# Side-chain recognition between a nanobody and a Vibrio helicase

The starting design was a 123-residue nanobody modelled against a helicase from Vibrio, whose sequence here may represent a single domain. All structures and outcomes came from computation, and none was measured in an experiment.

Target sequence: MKVEIGIHTSAELLQELKEQRIQLNPFALQLFEDQMIQTKQRGQTLSVLVITPSDLGAPFGATLAELVEHAAQKDLEPCPLAVAPYLLLQDILLTKDEYVTLASLPIAKEETYPRGLYLRKRDDGLWLRGYRCDDDFIFPPSMKFVFIDLKAPQEG

Starting nanobody: EVQLLESGGGEVQPGGSLRLSCAASGFTFSKSVLSWYRQAPGKQREWVSVIFDGGRTKYAESVKGRFTISRDNAKNTLYLQMSSLRAEDTAVYYCVRLFTLSSSSPEPGTDYWGQGTLVTVKP

Folding the sequences together gives this model.
Amino acid sequence: MKVEIGIHTSAELLQELKEQRIQLNPFALQLFEDQMIQTKQRGQTLSVLVITPSDLGAPFGATLAELVEHAAQKDLEPCPLAVAPYLLLQDILLTKDEYVTLASLPIAKEETYPRGLYLRKRDDGLWLRGYRCDDDFIFPPSMKFVFIDLKAPQEG
Amino acid sequence: EVQLLESGGGEVQPGGSLRLSCAASGFTFSKSVLSWYRQAPGKQREWVSVIFDGGRTKYAESVKGRFTISRDNAKNTLYLQMSSLRAEDTAVYYCVRLFTLSSSSPEPGTDYWGQGTLVTVKP
Repeated sequence: MKVEIGIHTSAELLQELKEQRIQLNPFALQLFEDQMIQTKQRGQTLSVLVITPSDLGAPFGATLAELVEHAAQKDLEPCPLAVAPYLLLQDILLTKDEYVTLASLPIAKEETYPRGLYLRKRDDGLWLRGYRCDDDFIFPPSMKFVFIDLKAPQEG
Repeated sequence: EVQLLESGGGEVQPGGSLRLSCAASGFTFSKSVLSWYRQAPGKQREWVSVIFDGGRTKYAESVKGRFTISRDNAKNTLYLQMSSLRAEDTAVYYCVRLFTLSSSSPEPGTDYWGQGTLVTVKP
């Protein structure tokens, strides 16, 4: 699956989400206010896929660090935070009443700072939400994560 | 089990005041980030305010200067003091605990919402 990435500041992305009536929780708002969600890269298309800890070889779950390590063995990388708003603006990866966690590296070492973003589709529309997570938390084996897929063009 | 029980809603005249309360249980209240949302009939849920575990607060522009969020960690209670109420403040107000993943306190996979309390500002 492909997502198109533009060049936006945090303020520009936040405004675009509001114009499209995408709702945000306070952790996501904090990340925008702190300018942690922006692109400085040239516009590009990224290939992404949804995968679970079970599919990554962790049938009993894993920490985020372990999931990133397992994913690397399958040529999957964590996403920049800005991938999340672009996925929502293009309405990609979500079915109604589901959520998907963006696989991203920790933004700060403090566990009390938001760990990252998850995306959710509800009856009232699309949500961009931040969350906190302890470093030793074991993600359930069925929890859906979005990774960058380095080998997607070879899926032919 | 996580529980959030809102109270204090009711009818009020324009310019009036109300204090909403949210009694919380089933999680470590003092380490949680808590928020108020509201939903007017036929509208999307709207973020109102948040209070962080360190005491920092933030407000939506539409309520800034009129509403005050606070917490009492000894009573496991979140508050919303509303003043200078307007007709557009009419809504169901929800207490929300933000999504935090902890190995010592397993939780639902998303933000947890109370049942809400109705605030009606008479025209």

Residues are numbered sequentially along each chain, without an antibody numbering scheme. The nanobody's CDR3 loop lay across target strands bearing Tyr99, Tyr118, Arg120 and Tyr131, and paired with the backbone of the adjoining loop at Arg132 and Asp134. Binder residues Val33, Val50, Phe52 and Leu98 covered a target helix at Pro26, Phe27 and Gln30. The framework contributed through Tyr37, Gln44, Trp47 and Trp113, while Asp53 and Lys58 of CDR2 formed salt bridges with target Arg132 and Glu33, respectively.

Each variant was made from the running best, initially this design, and ranked against it.

## 1. Threonine in place of Asp111

With threonine in place of Asp111 in CDR3, contact with the target was predicted to weaken greatly. The aspartate had formed hydrogen bonds with target Asn25 and Tyr118. The variant could not be placed reliably, so its contacts were unknown, but a neutral, branched side chain probably could not reproduce the interactions of the carboxylate.

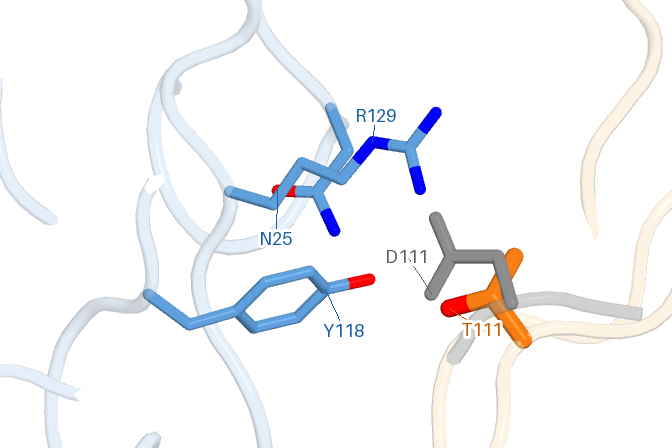
Threonine (orange) in place of Asp111 (gray), with the variant laid onto the earlier pose and target Asn25, Tyr118 and Arg129 in blue. Only one of the repeated predictions is pictured each time, with dashes for its possible hydrogen bonds; the discussion ignores those that don't recur across predictions.

## 2. Proline in place of Leu101

Judged against the running best, the variant with proline in place of Leu101 had a looser predicted hold. This CDR3 leucine had rested against target Tyr131, Cys133, Phe137 and Phe139, while its backbone paired with those of Arg132 and Asp134. No dependable pose emerged for the variant. Proline lacks an amide hydrogen and restricts the main chain, so disrupted backbone pairing was a plausible cause.

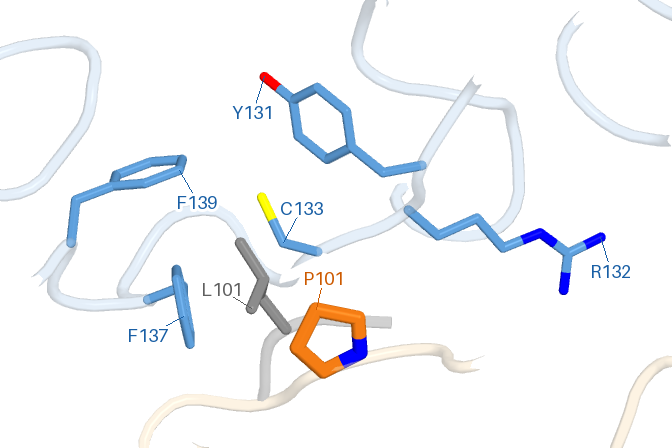
Proline in place of Leu101, beside target Tyr131, Arg132, Cys133, Phe137 and Phe139.

## 3. Glutamine in place of Thr100

Glutamine in place of Thr100 was evaluated and neither helped nor hurt predicted binding appreciably. Both side chains lay against target Arg132, and the longer amide gained no new interaction. This CDR3 position appeared to accept either polar residue, and threonine was retained.

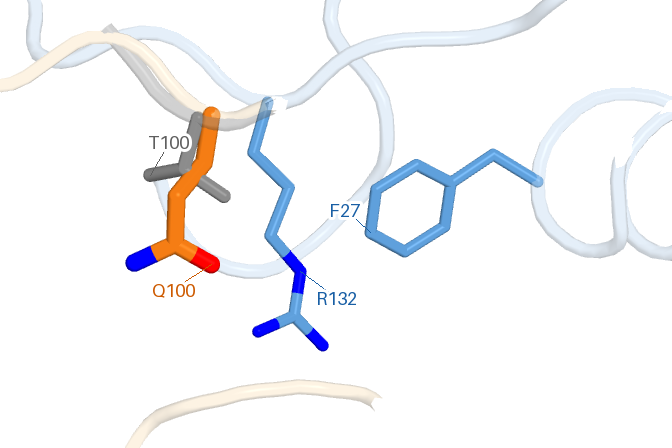
Glutamine in place of Thr100, with target Phe27 and Arg132.

## 4. Tyrosine in place of Asp111

When tyrosine was put in place of Asp111, the modelled association weakened sharply. The mutation removed the carboxylate that had hydrogen-bonded to target Asn25 and Tyr118, and left the nanobody's placement uncertain. Tyrosine can form hydrogen bonds too, but its hydroxyl is uncharged and sits at the end of a large ring, which may have made it a poor substitute.

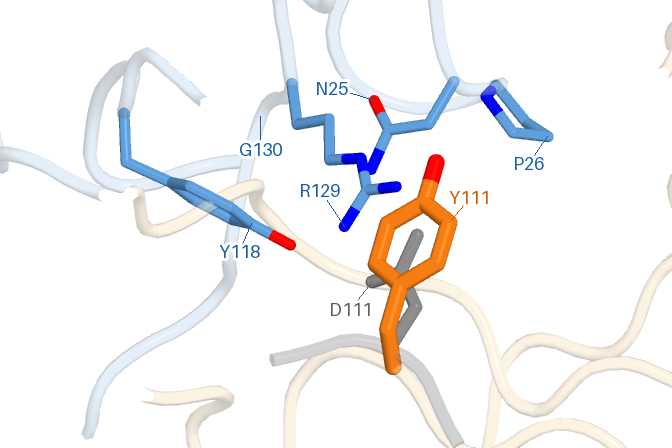
Tyrosine in place of Asp111, with the variant laid onto the earlier pose near target Asn25, Pro26, Tyr118 and Arg129.

## 5. Tyrosine in place of Thr110

Compared with the running best, the variant with tyrosine in place of Thr110 was expected to hold the target more loosely. The CDR3 threonine had fitted against target Tyr99, Tyr118 and Arg120, with a hydrogen bond to the arginine. A ring may have been too bulky among these large side chains, although there was no trustworthy structure to confirm it.

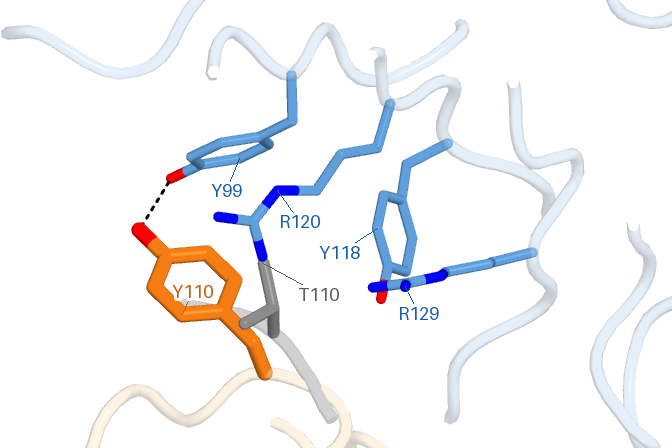
Tyrosine in place of Thr110, among target Tyr99, Tyr118, Arg120 and Arg129.

## 6. Threonine in place of Ser102

Threonine in place of Ser102 hurt computed binding. The serine, in CDR3, had made a hydrogen bond to target Asp134. Threonine preserves the hydroxyl but adds a methyl group, which might have disturbed that bond or the local loop shape. The variant's contacts were unresolved and could not settle the matter. The starting design remained the running best.

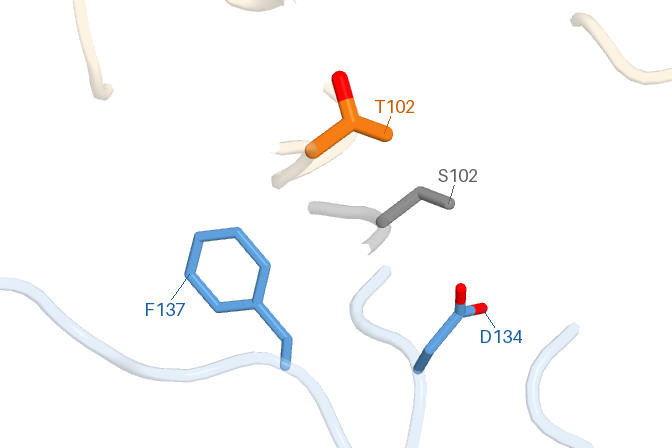
Threonine in place of Ser102, near target Asp134 and Phe137.

## 7. Phenylalanine in place of Leu98

With phenylalanine in place of Leu98, contact with the target was predicted to strengthen. The CDR3 leucine had touched target Pro26 and Phe27. The ring kept Pro26 and exchanged Phe27 for Asn25 and Trp127, suggesting that a broader hydrophobic face better spanned the space between helix and strand.

Other contacts shifted as well. Binder Asp111 gained a salt bridge with target Arg129, the backbone of binder Gly109 hydrogen-bonded to target Arg120, and binder Arg45 no longer sat close to the like charge of target Arg122. Binder Phe99 gained contact with target Tyr99 but lost Tyr131 and its backbone bond to Arg132. The benefit may therefore have been spread across the interface. Phe98 was carried forward.

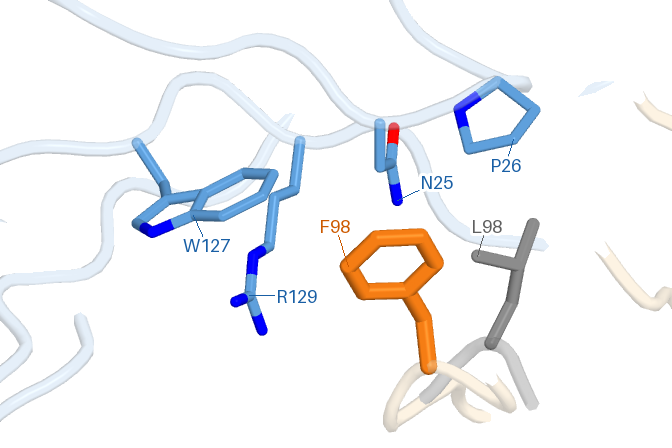
Phenylalanine in place of Leu98, with the old binder laid onto the new pose beside target Asn25, Pro26, Trp127 and Arg129.

## 8. Phenylalanine in place of Gly109

Judged against the running best, the variant with phenylalanine in place of Gly109 had a firmer modelled hold. Glycine had offered only a backbone hydrogen bond to target Arg120. Phenylalanine preserved it and settled against target Tyr99, Tyr118, Tyr131 and Met143, an aromatic and sulfur-containing patch well suited to a nonpolar ring.

Elsewhere in CDR3, Phe99 lost contact with target Tyr99 and Tyr118, so the new ring apparently took over that surface. Among other adjustments, binder Phe52 shifted from target Phe27 to Gln30. Phe109 joined Phe98 in the running best.

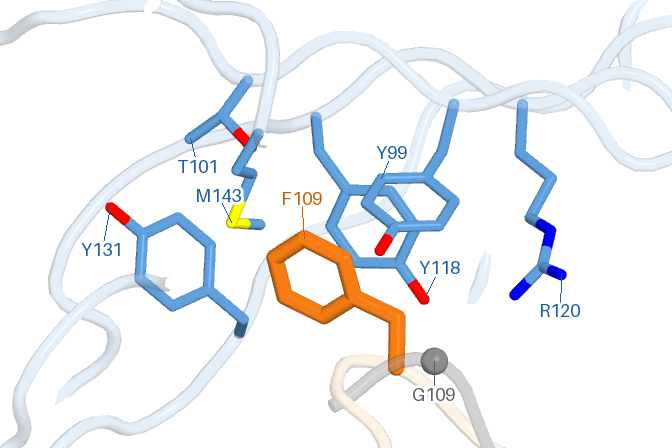
Phenylalanine in place of Gly109, with the old binder laid onto the new pose near target Tyr99, Tyr118, Arg120, Tyr131 and Met143.

## 9. Leucine in place of Val33

Leucine in place of Val33 in CDR1 was evaluated and hurt predicted binding severely. Valine had leaned on target Phe27, whereas leucine touched both Pro26 and Phe27. These contacts did not explain the loss, though the longer side chain may have crowded the helix. Valine was kept.

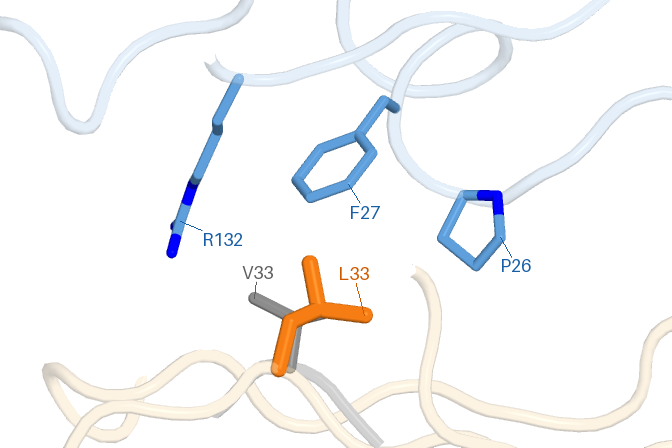
Leucine in place of Val33, with target Pro26, Phe27 and Arg132.

## 10. Glutamine in place of Phe109

When glutamine stood in place of Phe109, binding was expected to weaken. Glutamine only grazed target Met143, losing both the ring's contacts with Tyr99, Tyr118 and Tyr131 and the backbone bond to Arg120. This supported the inference that the patch rewarded a broad nonpolar face, which a flexible amide could not supply.

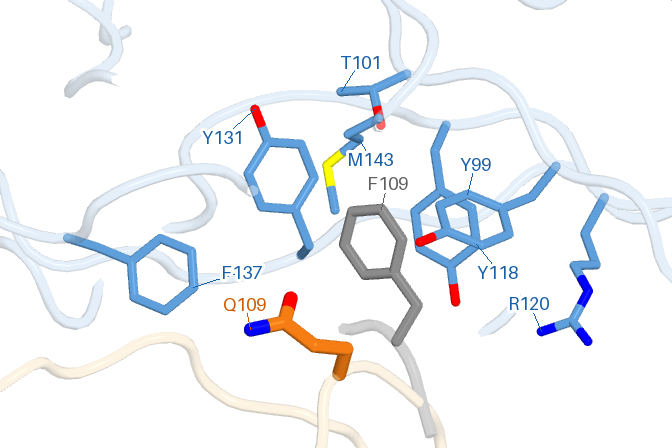
Glutamine in place of Phe109, with target Tyr99, Tyr118, Arg120, Tyr131 and Met143.

## 11. Tryptophan in place of Ser35

Relative to the running best, the variant with tryptophan in place of Ser35 had a far looser predicted hold. The CDR1 serine had made only glancing contact with target Pro26, and the variant found no convincing position on the target. A light contact need not mean spare room, and the indole was probably too large for the space.

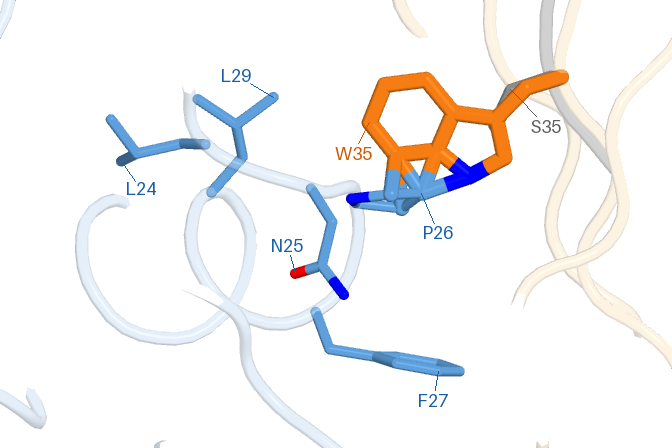
Tryptophan in place of Ser35, near target Leu24, Asn25, Pro26, Phe27 and Leu29.

## 12. Leucine in place of Lys58

Leucine in place of Lys58 in CDR2 helped computed binding. Lysine had both lain against target Glu33 and formed a salt bridge with it, while leucine kept only the packing. The contacts alone did not account for the gain. An exposed salt bridge can be worth little once lost hydration and flexibility are paid for, so leucine may have covered the helix at lower cost. Leu58 was carried forward with both phenylalanines.

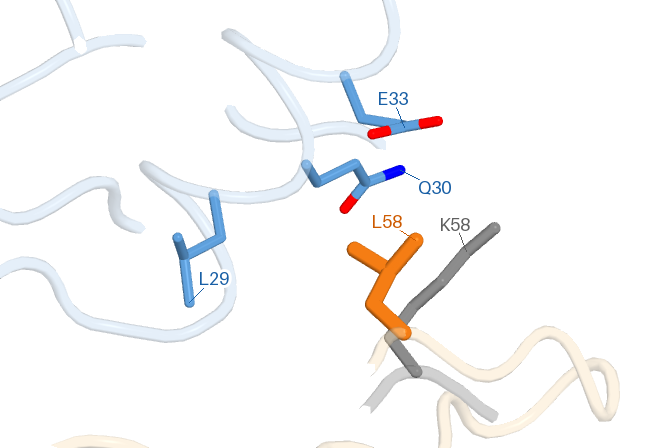
Leucine in place of Lys58, beside target Leu29, Gln30 and Glu33.

## 13. Tyrosine in place of Asp111 in a different background

With tyrosine in place of Asp111 in the updated running best, contact with the target was predicted to weaken. By this stage the aspartate formed salt bridges with target Arg122 and Arg129. Tyrosine traded them for a hydrogen bond to Asn25 and packing against Arg129, while binder Phe98 and Trp113 both lost contact with target Trp127. The penalty was plain, though less severe than in the starting design, and again suggested a preference for a compact negative charge.

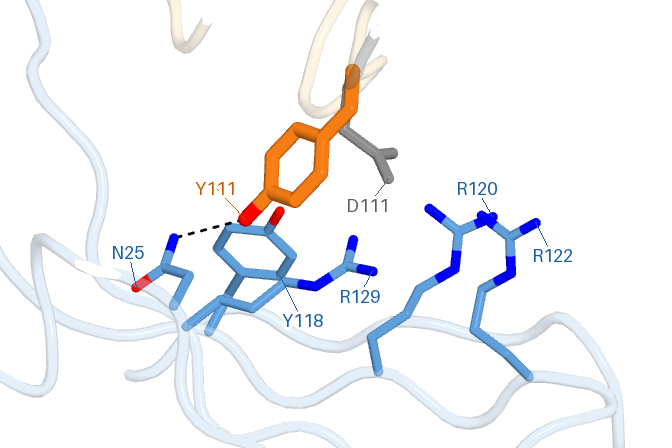
Tyrosine in place of Asp111, among target Asn25, Tyr118, Arg120, Arg122 and Arg129.

## 14. Serine in place of Leu101

Judged against the running best, the variant with serine in place of Leu101 had a predicted hold that was neither clearly firmer nor looser. Serine lost target Tyr131 and Phe139, but still touched Cys133 and Phe137, kept the backbone pairing with Arg132, and added a hydrogen bond to the backbone of Asp134. New contacts from binder Phe99, Pro108 and Phe109 may also have compensated. Taken with the proline variant, this suggested that backbone pairing mattered more here than hydrophobic bulk. Leucine was retained.

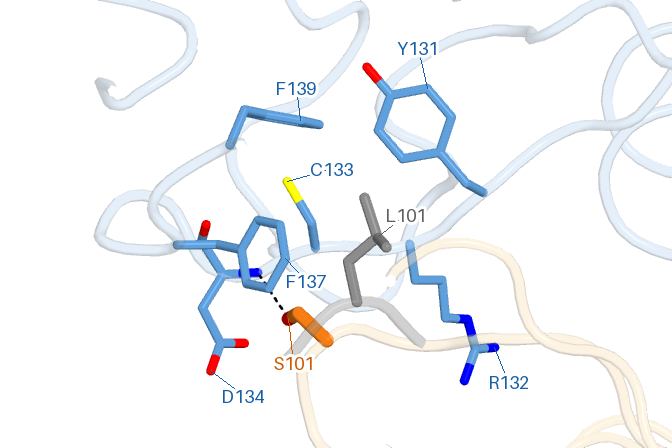
Serine in place of Leu101, with target Tyr131, Arg132, Cys133, Asp134, Phe137 and Phe139.

## 15. Arginine in place of Ser35

Arginine in place of Ser35 was evaluated and greatly hurt modelled binding. Serine had just brushed target Pro26, and the arginine variant gave no reliable arrangement to inspect. Since arginine and tryptophan differ in chemistry but are both large, lack of space was the simplest explanation for the two results.

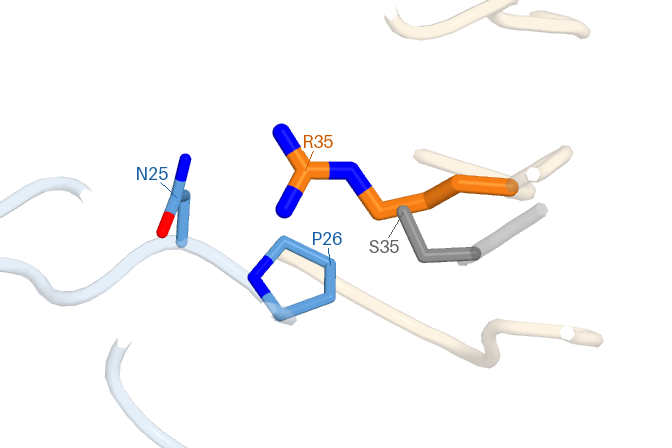
Arginine in place of Ser35, near target Asn25 and Pro26.

## The final design and what the target favored

The best design overall carried leucine in place of Lys58 and phenylalanine in place of both Leu98 and Gly109. Its predicted binding ranked far above that of the start, and its interface was modelled with confidence.

Final nanobody: EVQLLESGGGEVQPGGSLRLSCAASGFTFSKSVLSWYRQAPGKQREWVSVIFDGGRTLYAESVKGRFTISRDNAKNTLYLQMSSLRAEDTAVYYCVRFFTLSSSSPEPFTDYWGQGTLVTVKP

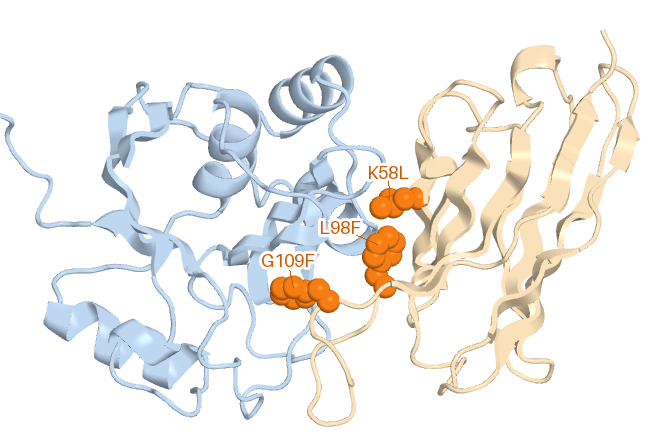
The whole final complex, with the target in pale blue, the binder in pale orange and the side chains that differ from the start as orange spheres.

The predictions favored an interface built around CDR3. They called for an aromatic ring at binder position 98, against target Asn25, Pro26 and Trp127, and another at 109, against target Tyr99, Tyr118, Tyr131 and Met143. Aspartate was preferred at 111, facing target Arg122 and Arg129. Binder position 101 accepted leucine or serine, both of which paired with the backbone of target Arg132, and position 100 accepted threonine or glutamine. Along the target helix, the favored binder residues were valine at 33, a small serine at 35 and leucine at 58.

The same predictions argued against bulky residues at binder position 35, leucine at 33, proline at 101, threonine at 102, glutamine at 109, tyrosine at 110, and loss of the carboxylate at 111. On the whole they favored adding nonpolar surface where the target appeared to have room for it, while preserving the backbone pairing and the charged anchor of CDR3.